The target is a SnoaL-like protein from Gammaproteobacteria.

Target sequence (residues cited without a prefix): MRIDQVEPQNEAQREQLRLVRHWEQTYNTDVGRLVRECYAPDAHLCFNSAEVRGHEQLLRVCEGVFGACPTRRMRVDHVHFSGVDTVILEAAILDLAQPEFYSPFCTILTVRDGRIATDRTYLEPTRWPGLAGAVAHVSPGGLGRKDP

Starting antibody Fv (heavy chain H: and light chain L:, each numbered sequentially): VH: QVQLQQSDAELVKPGASVKISCKASGYNFTNSAIHWVKQKPEQGLEWIGYIVPDDDLTKYNEKFKGKATLTADKSSSTAYMQLNSLTSEDSAVYFCKMHKPLYWGQGTTLTVSS VL: DIVMTQSQKFMSTSLGNRVSVTCKASQNVYNNLAWFQQKPGQSPKTLIYSATTRFSGVPDRFTGSGSGTDFTLTINNVQSEDLAEYFCQQSQYGNPTFGGGTKLEIK

Computed backbone of the complex, before any changes:
């Protein structure tokens, strides 16, 4: 269901949609706020097989990908609700410097106390500028160990 | 050929403001971020911030928040840095630098003198 | 902020020699390290990016090596025009930060 056409059916879905809109906005404007305001302090993230835990590691990953590509932007295209605490997003990484660049991804978020507790993101590794380098220091297996 | 042409040297009094320009040619201005760097003798280089001209996204070194304001004009392919409330500590050479490809402007010398 | 340390502020060498400029990061910056050359009275010029990749137009006598926390710029067959200050920069985490520089003198 397209994000601009989503009608939440209950209070949990309304809160989750608000969190998703804030997540998209802060990703594109201030990754410090993204990390502090959208993620639980003990959040567990996976980018394919690379694991990232907590605010410190996540902030370093975010700073790394924006450092590699300051013109990167993220757009949420579709939102799907599952159960009481799970939201599934179809989204993309875009690049303002390359209007034809399009890197779709899917992320499965669990939400606890208004914050993302888990974030499982499935993506195309060669079309996420800077991600492999950014995760290498926190997940020695990285994106590259499972891609050859 | 990619070139970053900066405005001429400035001599200003304490308390004034100055606006330094950085004009890009030979490359699409919106295809990169423009960084600003301060160089003082014997203190080396210090990153000020960047701007993405396409949507005006800025990021600042915390030390320069309130001191520096970054803007861009896509129609003239020009980035600007305004420095406010100048003191002698702001006397330096200021560079713009393209994020990719990694070309530097020629520098703008700012002298703040009473 | 990540501190970039160039332990030798000055170096002297002779024409034709090999010289190595070192740079140490206070934490792992992987390969996100650049080397710049600044000749007296001039703006910086990019020599190396991604730790080992020469920028367009840079002579092959300039080589970058290292990863993680320890990086080296090697200048082979030093020429008179290599009289300059050399500095490293990381852009992996937080604010981009620069080394303090190494001034190369040629006797």
């Amino acid at each position: 269901m397209r994000i601009d056409q989503v009608e939440p059916q209950n209070e949990a879905q309304r809160e989750q949609l608000r969190l998703v809109r804030h997540w998209e906005q802060t990703y594109n404007t201030d990754v410090g706020r993204l990390v502090r305001e959208c993620y639980a302090p003990d959040a567990h993230l996976c980018f394919n097989s690379a694991e990232v835990r907590g605010h410190e590691q996540l902030l370093r990953v975010c700073e790394g990908v924006f450092g590699a590509c300051p013109t990167r932007r993220m757009r949420v295209d579709h939102v799907h609700f599952s159960g009481v605490d799970t939201v599934i997003l179809e989204a993309a990484i875009l690049d303002l410097a390359q209007p034809e660049f399009y890197s779709p991804f899917c992320t499965i978020l669990t939400v606890r106390d208004g914050r993302i507790a888990t974030d499982r993101t499935y993506l195309e590794p060669t079309r996420w500028p800077g991600l492999a380098g950014a995760v290498a220091h926190v997940s020695p297996g990285g994106l590259g160990r499972k891609d050859p | 050929q990619v070139q970053l042409q900066q405005s001429d040297a400035e001599l200003v009094k304490p308390g004034a403001s100055v606006k330094i320009s950085c004009k890009a040619s030979g490359y699409n201005f919106t295809n990169s971020a423009i960084h600003w760097v301060k160089q003082k003798p014997e203190q080396g280089l210090e990153w000020i911030g960047y701007i993405v001209p396409d949507d005006d996204l800025t990021k600042y070194n915390e030390k320069f928040k309130g001191k520096a304001t970054l803007t861009a004009d896509k129609s003239s392919s020009t980035a600007y840095m305004q420095l406010n409330s100048l003191t002698s500590e702001d006397s330096a050479v200021y560079f713009c630098k393209m994020h990719k490809p990694l070309y530097w402007g020629q520098g703008t010398t700012l002298t703040v003198s009473s | 902020d990540i501190v970039m340390t160039q332990s030798q502020k000055f170096m002297s060498t002779s024409l034709g020699n090999r010289v190595s400029v070192t740079c140490k990061a206070s934490q792992n910056v992987y390969n996100n390290l650049a080397w710049f050359q600044q000749k007296p009275g001039q703006s910086p010029k990019t020599l190396i990016y991604s730790a080992t990749t020469r920028f367009s137009g840079v002579p092959d006598r300039f080589t970058g090596s290292g990863s993680g926390t320890d990086f080296t710029l090697t200048i082979n067959n030093v020429q008179s025009e290599d009289l300059a200050e050399y500095f490293c920069q990381q852009s992996q985490y937080g604010n981009p930060t620069f080394g303090g520089g190494t001034k190369l003198e040629i006797k």

Nothing here is measured in a lab: both the structures and the effects of mutations are computed predictions.

Problem: What does H:L57I, in CDR-H2, do to the starting design?

Solution: It is predicted to improve binding. Leucine and isoleucine both rest against T29 and R73, so the contacts offer no clear reason, though branching nearer the backbone may fit better. This design becomes the template, the best so far and the base for further mutations.

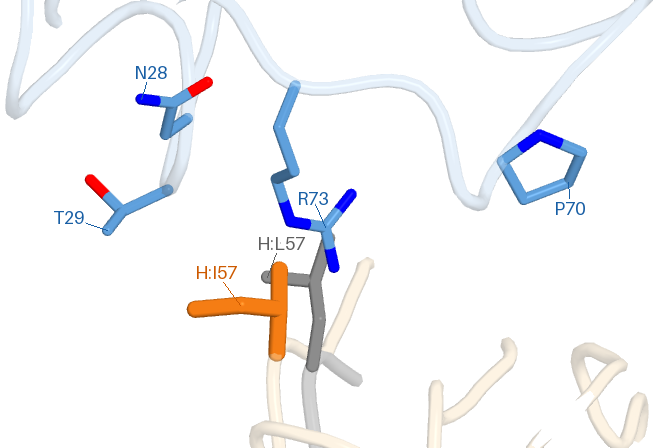
H:L57I, with the old side chain gray, the new one orange, and target residues N28, T29, P70 and R73 blue. In every panel, a dashed line is a polar contact in that particular model; some don't hold up in repeat predictions, and the text doesn't count them.

Problem: How does H:V52S in CDR-H2 fare together with L:Y93R in CDR-L3?

Solution: The pair scores far below the template and is dropped. H:V52 normally touches P70 and T71, and L:Y93 lies against R60, G64 and H137, but the mutant cannot be placed reliably. Serine offers less nonpolar surface, and arginine might be repelled by R60; either could be responsible.

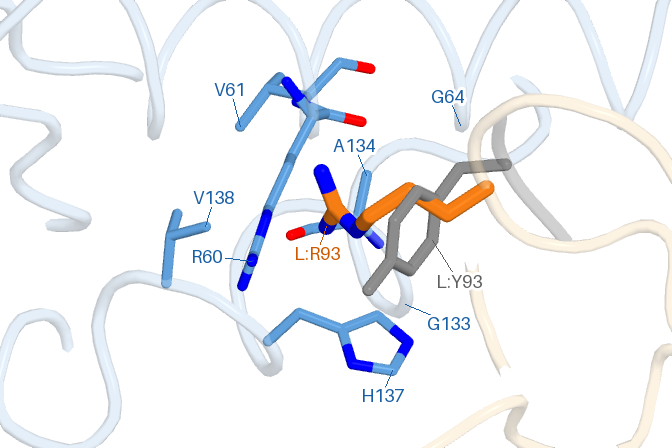
L:Y93R overlaid on the template's pose, near target R60, G64 and H137.

Problem: Does H:A33V, in CDR-H1, help or hurt?

Solution: This design is expected to be a much weaker binder, so alanine stays. Its methyl group sits against P70, whereas valine yields no dependable complex. There is probably too little room beside the proline ring for two more methyls.

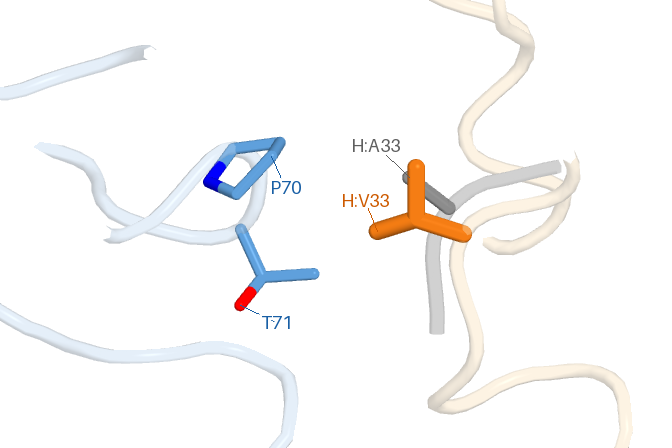
H:A33V beside target P70 and T71.

Problem: What follows from combining H:Y50N and H:V52P in CDR-H2?

Solution: They are predicted to impair binding severely, and neither is kept. Both original residues contact P70, with H:V52 also reaching T71; the mutant's position is uncertain. Losing the aromatic ring could uncover P70, and a new proline could distort the loop, but these effects cannot be separated here.

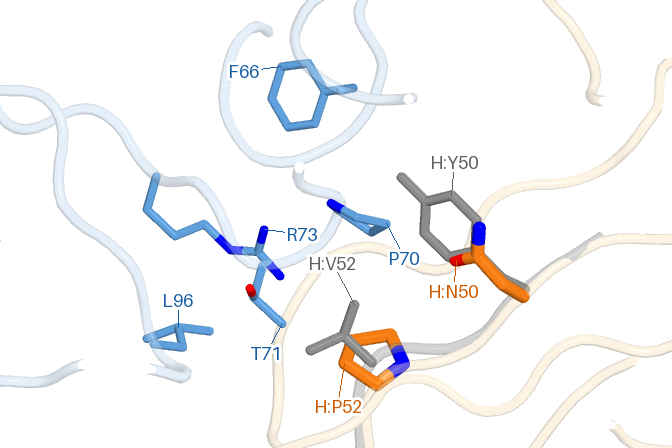
H:Y50N and H:V52P overlaid on the template's pose, with target F66, P70, T71, R73 and L96.

Problem: How does H:Y50L alone compare with the template?

Solution: It scores far below it, and tyrosine remains. H:Y50 lies against P70, while the leucine design finds no convincing placement. Aromatic rings pair well with proline, so hydrophobicity without a broad, flat face may be insufficient.

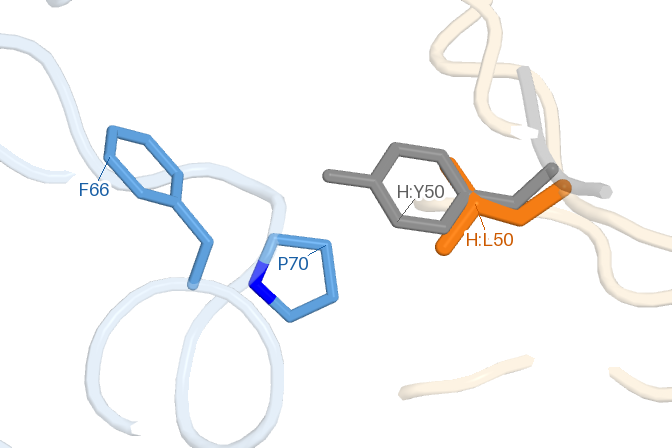
H:Y50L with target F66 and P70.

Problem: What if H:Y50L is paired with L:Y93F?

Solution: A much weaker binder is expected, and the template stands. The tyrosines' contacts, H:Y50 with P70 and L:Y93 with R60, G64 and H137, give way to an unreliable model. Since H:Y50L alone causes a large drop, this says little about the hydroxyl of L:Y93.

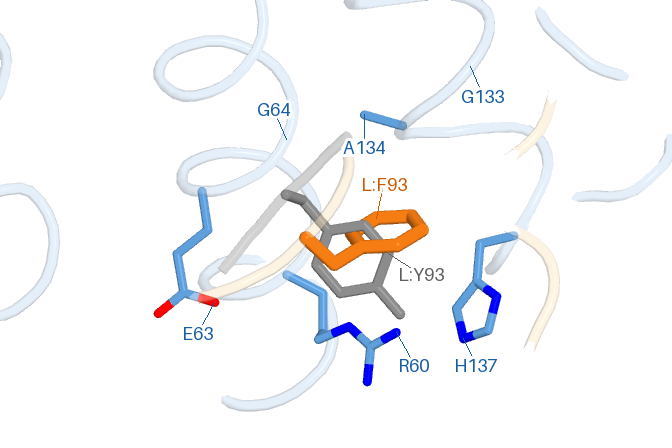
L:Y93F among target R60, E63, G64 and H137.

Problem: What is the effect of H:D54V, in CDR-H2?

Solution: The design scores above the template and replaces it. Both aspartate and valine touch L96. A nonpolar side chain plausibly suits that leucine better than a carboxylate, which is costly to shield from water.

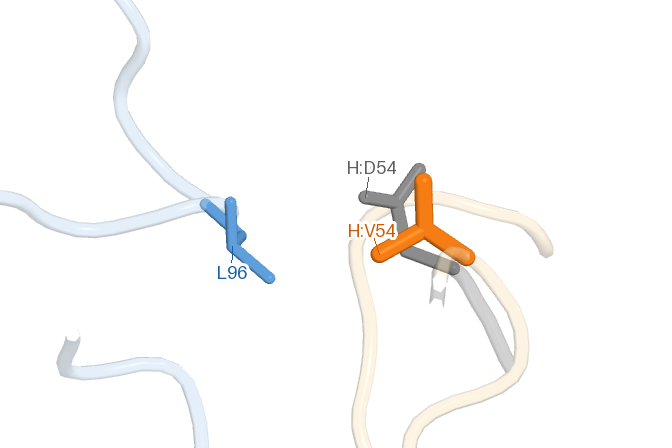
H:D54V next to target L96.

Problem: How does the template respond to H:D56G in CDR-H2 plus L:N28T in CDR-L1?

Solution: Binding is predicted to improve, and both mutations are carried forward. Neither aspartate nor glycine at H:56 contacts the target consistently. L:N28 leans on H137 and hydrogen-bonds to it through its own backbone, whereas threonine only grazes it. Elsewhere, H:D55 gains contact with L96, L:Y30 reaches A132, and L:Q92 hydrogen-bonds to the G133 backbone. The loops may settle more favorably, but neither mutation can be credited alone.

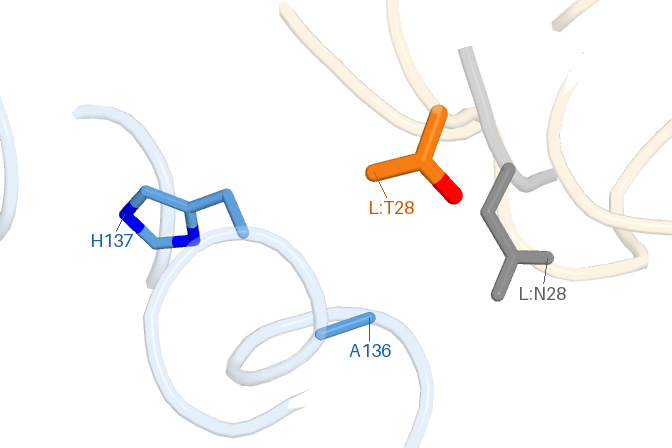
L:N28T with target A136 and H137.

Problem: What happens with H:H99L, in CDR-H3?

Solution: It is predicted to impair binding greatly and is set aside. Histidine touches P70 and hydrogen-bonds to the A68 backbone; with leucine, no trustworthy arrangement emerges. A leucine side chain cannot form that bond, which may explain the loss.

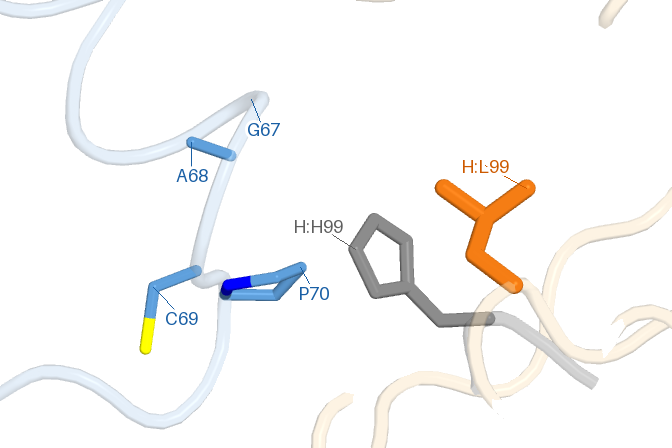
H:H99L overlaid on the template's pose, beside target G67, A68, C69 and P70.

Problem: Where does L:Q92H, in CDR-L3, stand against the template?

Solution: It scores below the template, so glutamine stays. Histidine preserves the packing and backbone hydrogen bond with G133 and adds contact with A134. However, H:D55 loses L96, H:I57 loses R73, and L:Y30 loses A136. Accommodating the rigid ring may shift the antibody enough to loosen both chains.

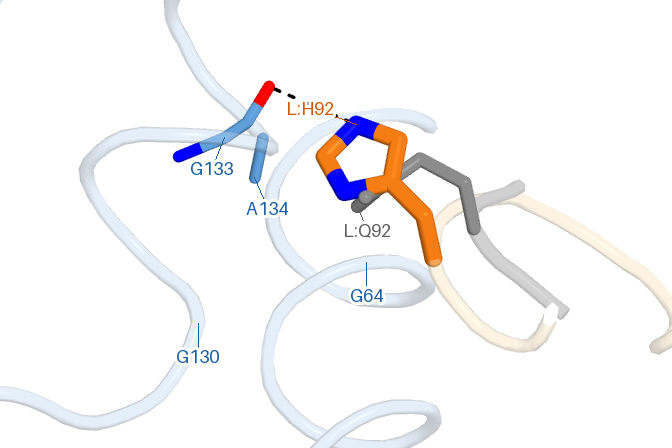
L:Q92H near target G64, G130, G133 and A134.

Problem: Which way does L:Y30N, in CDR-L1, move the prediction?

Solution: The design is expected to be a weaker binder and is not kept. Tyrosine spans A132, G133 and A136, while asparagine reaches only G133, hydrogen-bonding to its backbone. L:Q92 loses its own bond to G133, and L:Y93 loses its packing and backbone bond with H137, although L:T28 now meets that histidine. Broad coverage of this helix seems more valuable than the new polar contact.

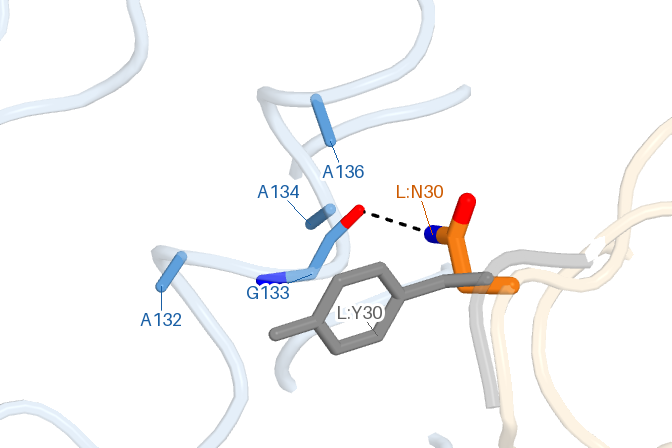
L:Y30N alongside target A132, G133, A134 and A136.

Problem: What does H:D55S do in CDR-H2?

Solution: It scores far below the template, which is retained. Aspartate forms a salt bridge with R73 and touches L96; the serine design has no reliable binding position. Short and uncharged, serine probably cannot replace the attraction to arginine.

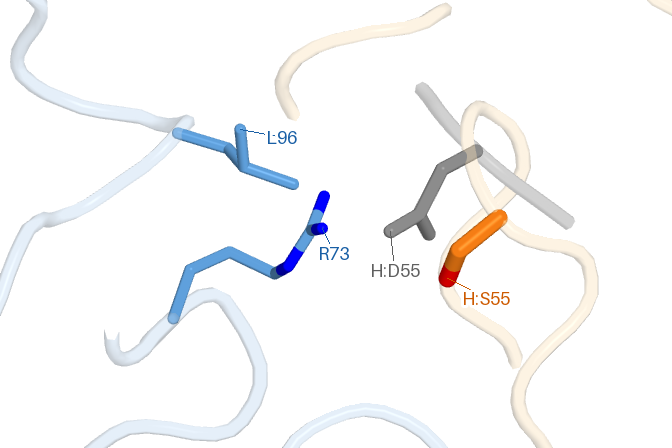
H:D55S with target R73 and L96.

Problem: How does L:N32L, in CDR-L1, fare?

Solution: It scores about level with the template and is not adopted. Asparagine has no lasting target contact, whereas leucine reaches A68. Meanwhile, the hydrogen bonds from L:Q92 to the G133 backbone and from L:Y93 to the H137 backbone disappear, so gain and loss may cancel.

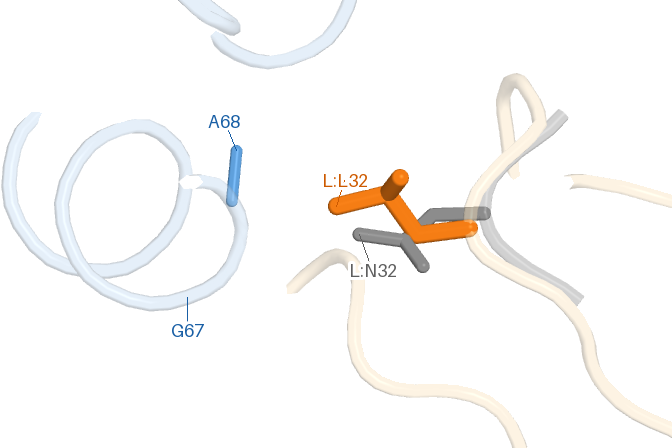
L:N32L beside target G67 and A68.

Problem: What is predicted for H:D55G, in CDR-H2?

Solution: This design is expected to be a far weaker binder, and aspartate stays. Glycine gives up both the R73 salt bridge and the L96 contact. Nearby, H:V52 loses T71, H:V54 loses L96, and H:I57 loses T29. The antibody appears to shift: H:N31 gains contact with L96 and a backbone-to-backbone hydrogen bond with A97, and H:K100 forms a salt bridge with target D95. Together with the serine result, this suggests that the charge at H:55 anchors the loop.

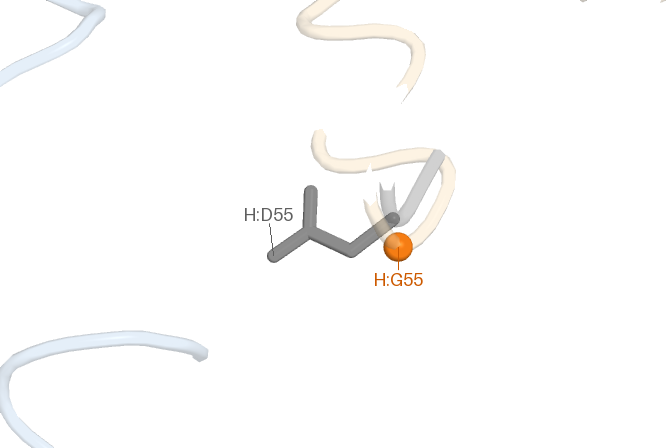
H:D55G, with the template overlaid on the new pose and no target residue near enough to draw.

The best design overall carries H:D54V, H:D56G, H:L57I and L:N28T. It scores far above the starting antibody, and its interface is predicted with confidence.

Final sequence: VH: QVQLQQSDAELVKPGASVKISCKASGYNFTNSAIHWVKQKPEQGLEWIGYIVPVDGITKYNEKFKGKATLTADKSSSTAYMQLNSLTSEDSAVYFCKMHKPLYWGQGTTLTVSS VL: DIVMTQSQKFMSTSLGNRVSVTCKASQTVYNNLAWFQQKPGQSPKTLIYSATTRFSGVPDRFTGSGSGTDFTLTINNVQSEDLAEYFCQQSQYGNPTFGGGTKLEIK

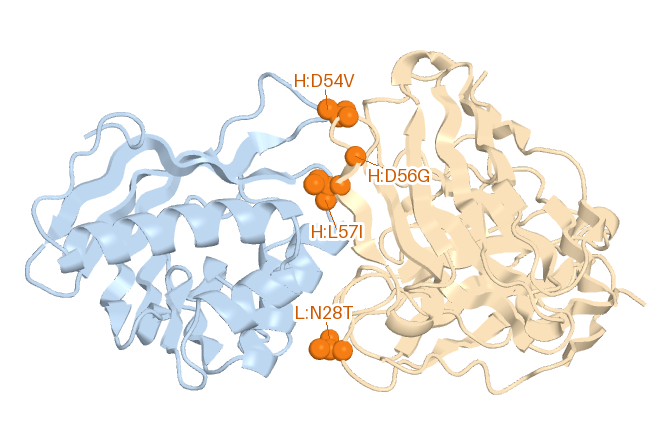
The final complex, with the target pale blue, the binder pale orange and the mutated side chains as orange spheres.

Against this target, the predictions favor a close fit around P70: a small H:A33, an aromatic H:Y50, and H:H99 with its hydrogen bond to the A68 backbone. H:V52 also lines this site, though it is never mutated alone. Nearby, they favor a negative charge at H:55 for R73, nonpolar valine at H:54 against L96, and isoleucine at H:57 against T29 and R73. H:D56G and L:N28T are supported only as a pair.

On the light chain, they favor the broad ring of L:Y30 across A132, G133 and A136, and flexible, polar L:Q92 at the G133 backbone. In the final model, L:Y93 lies against R60, A134 and H137 and hydrogen-bonds along the G133–H137 stretch, while the L:G94 backbone bonds to E63; neither position is tested in isolation. The changes to avoid are extra bulk at H:33, loss of the rings at H:50 or L:30, leucine at H:99, histidine at L:92, and removal of the charge at H:55.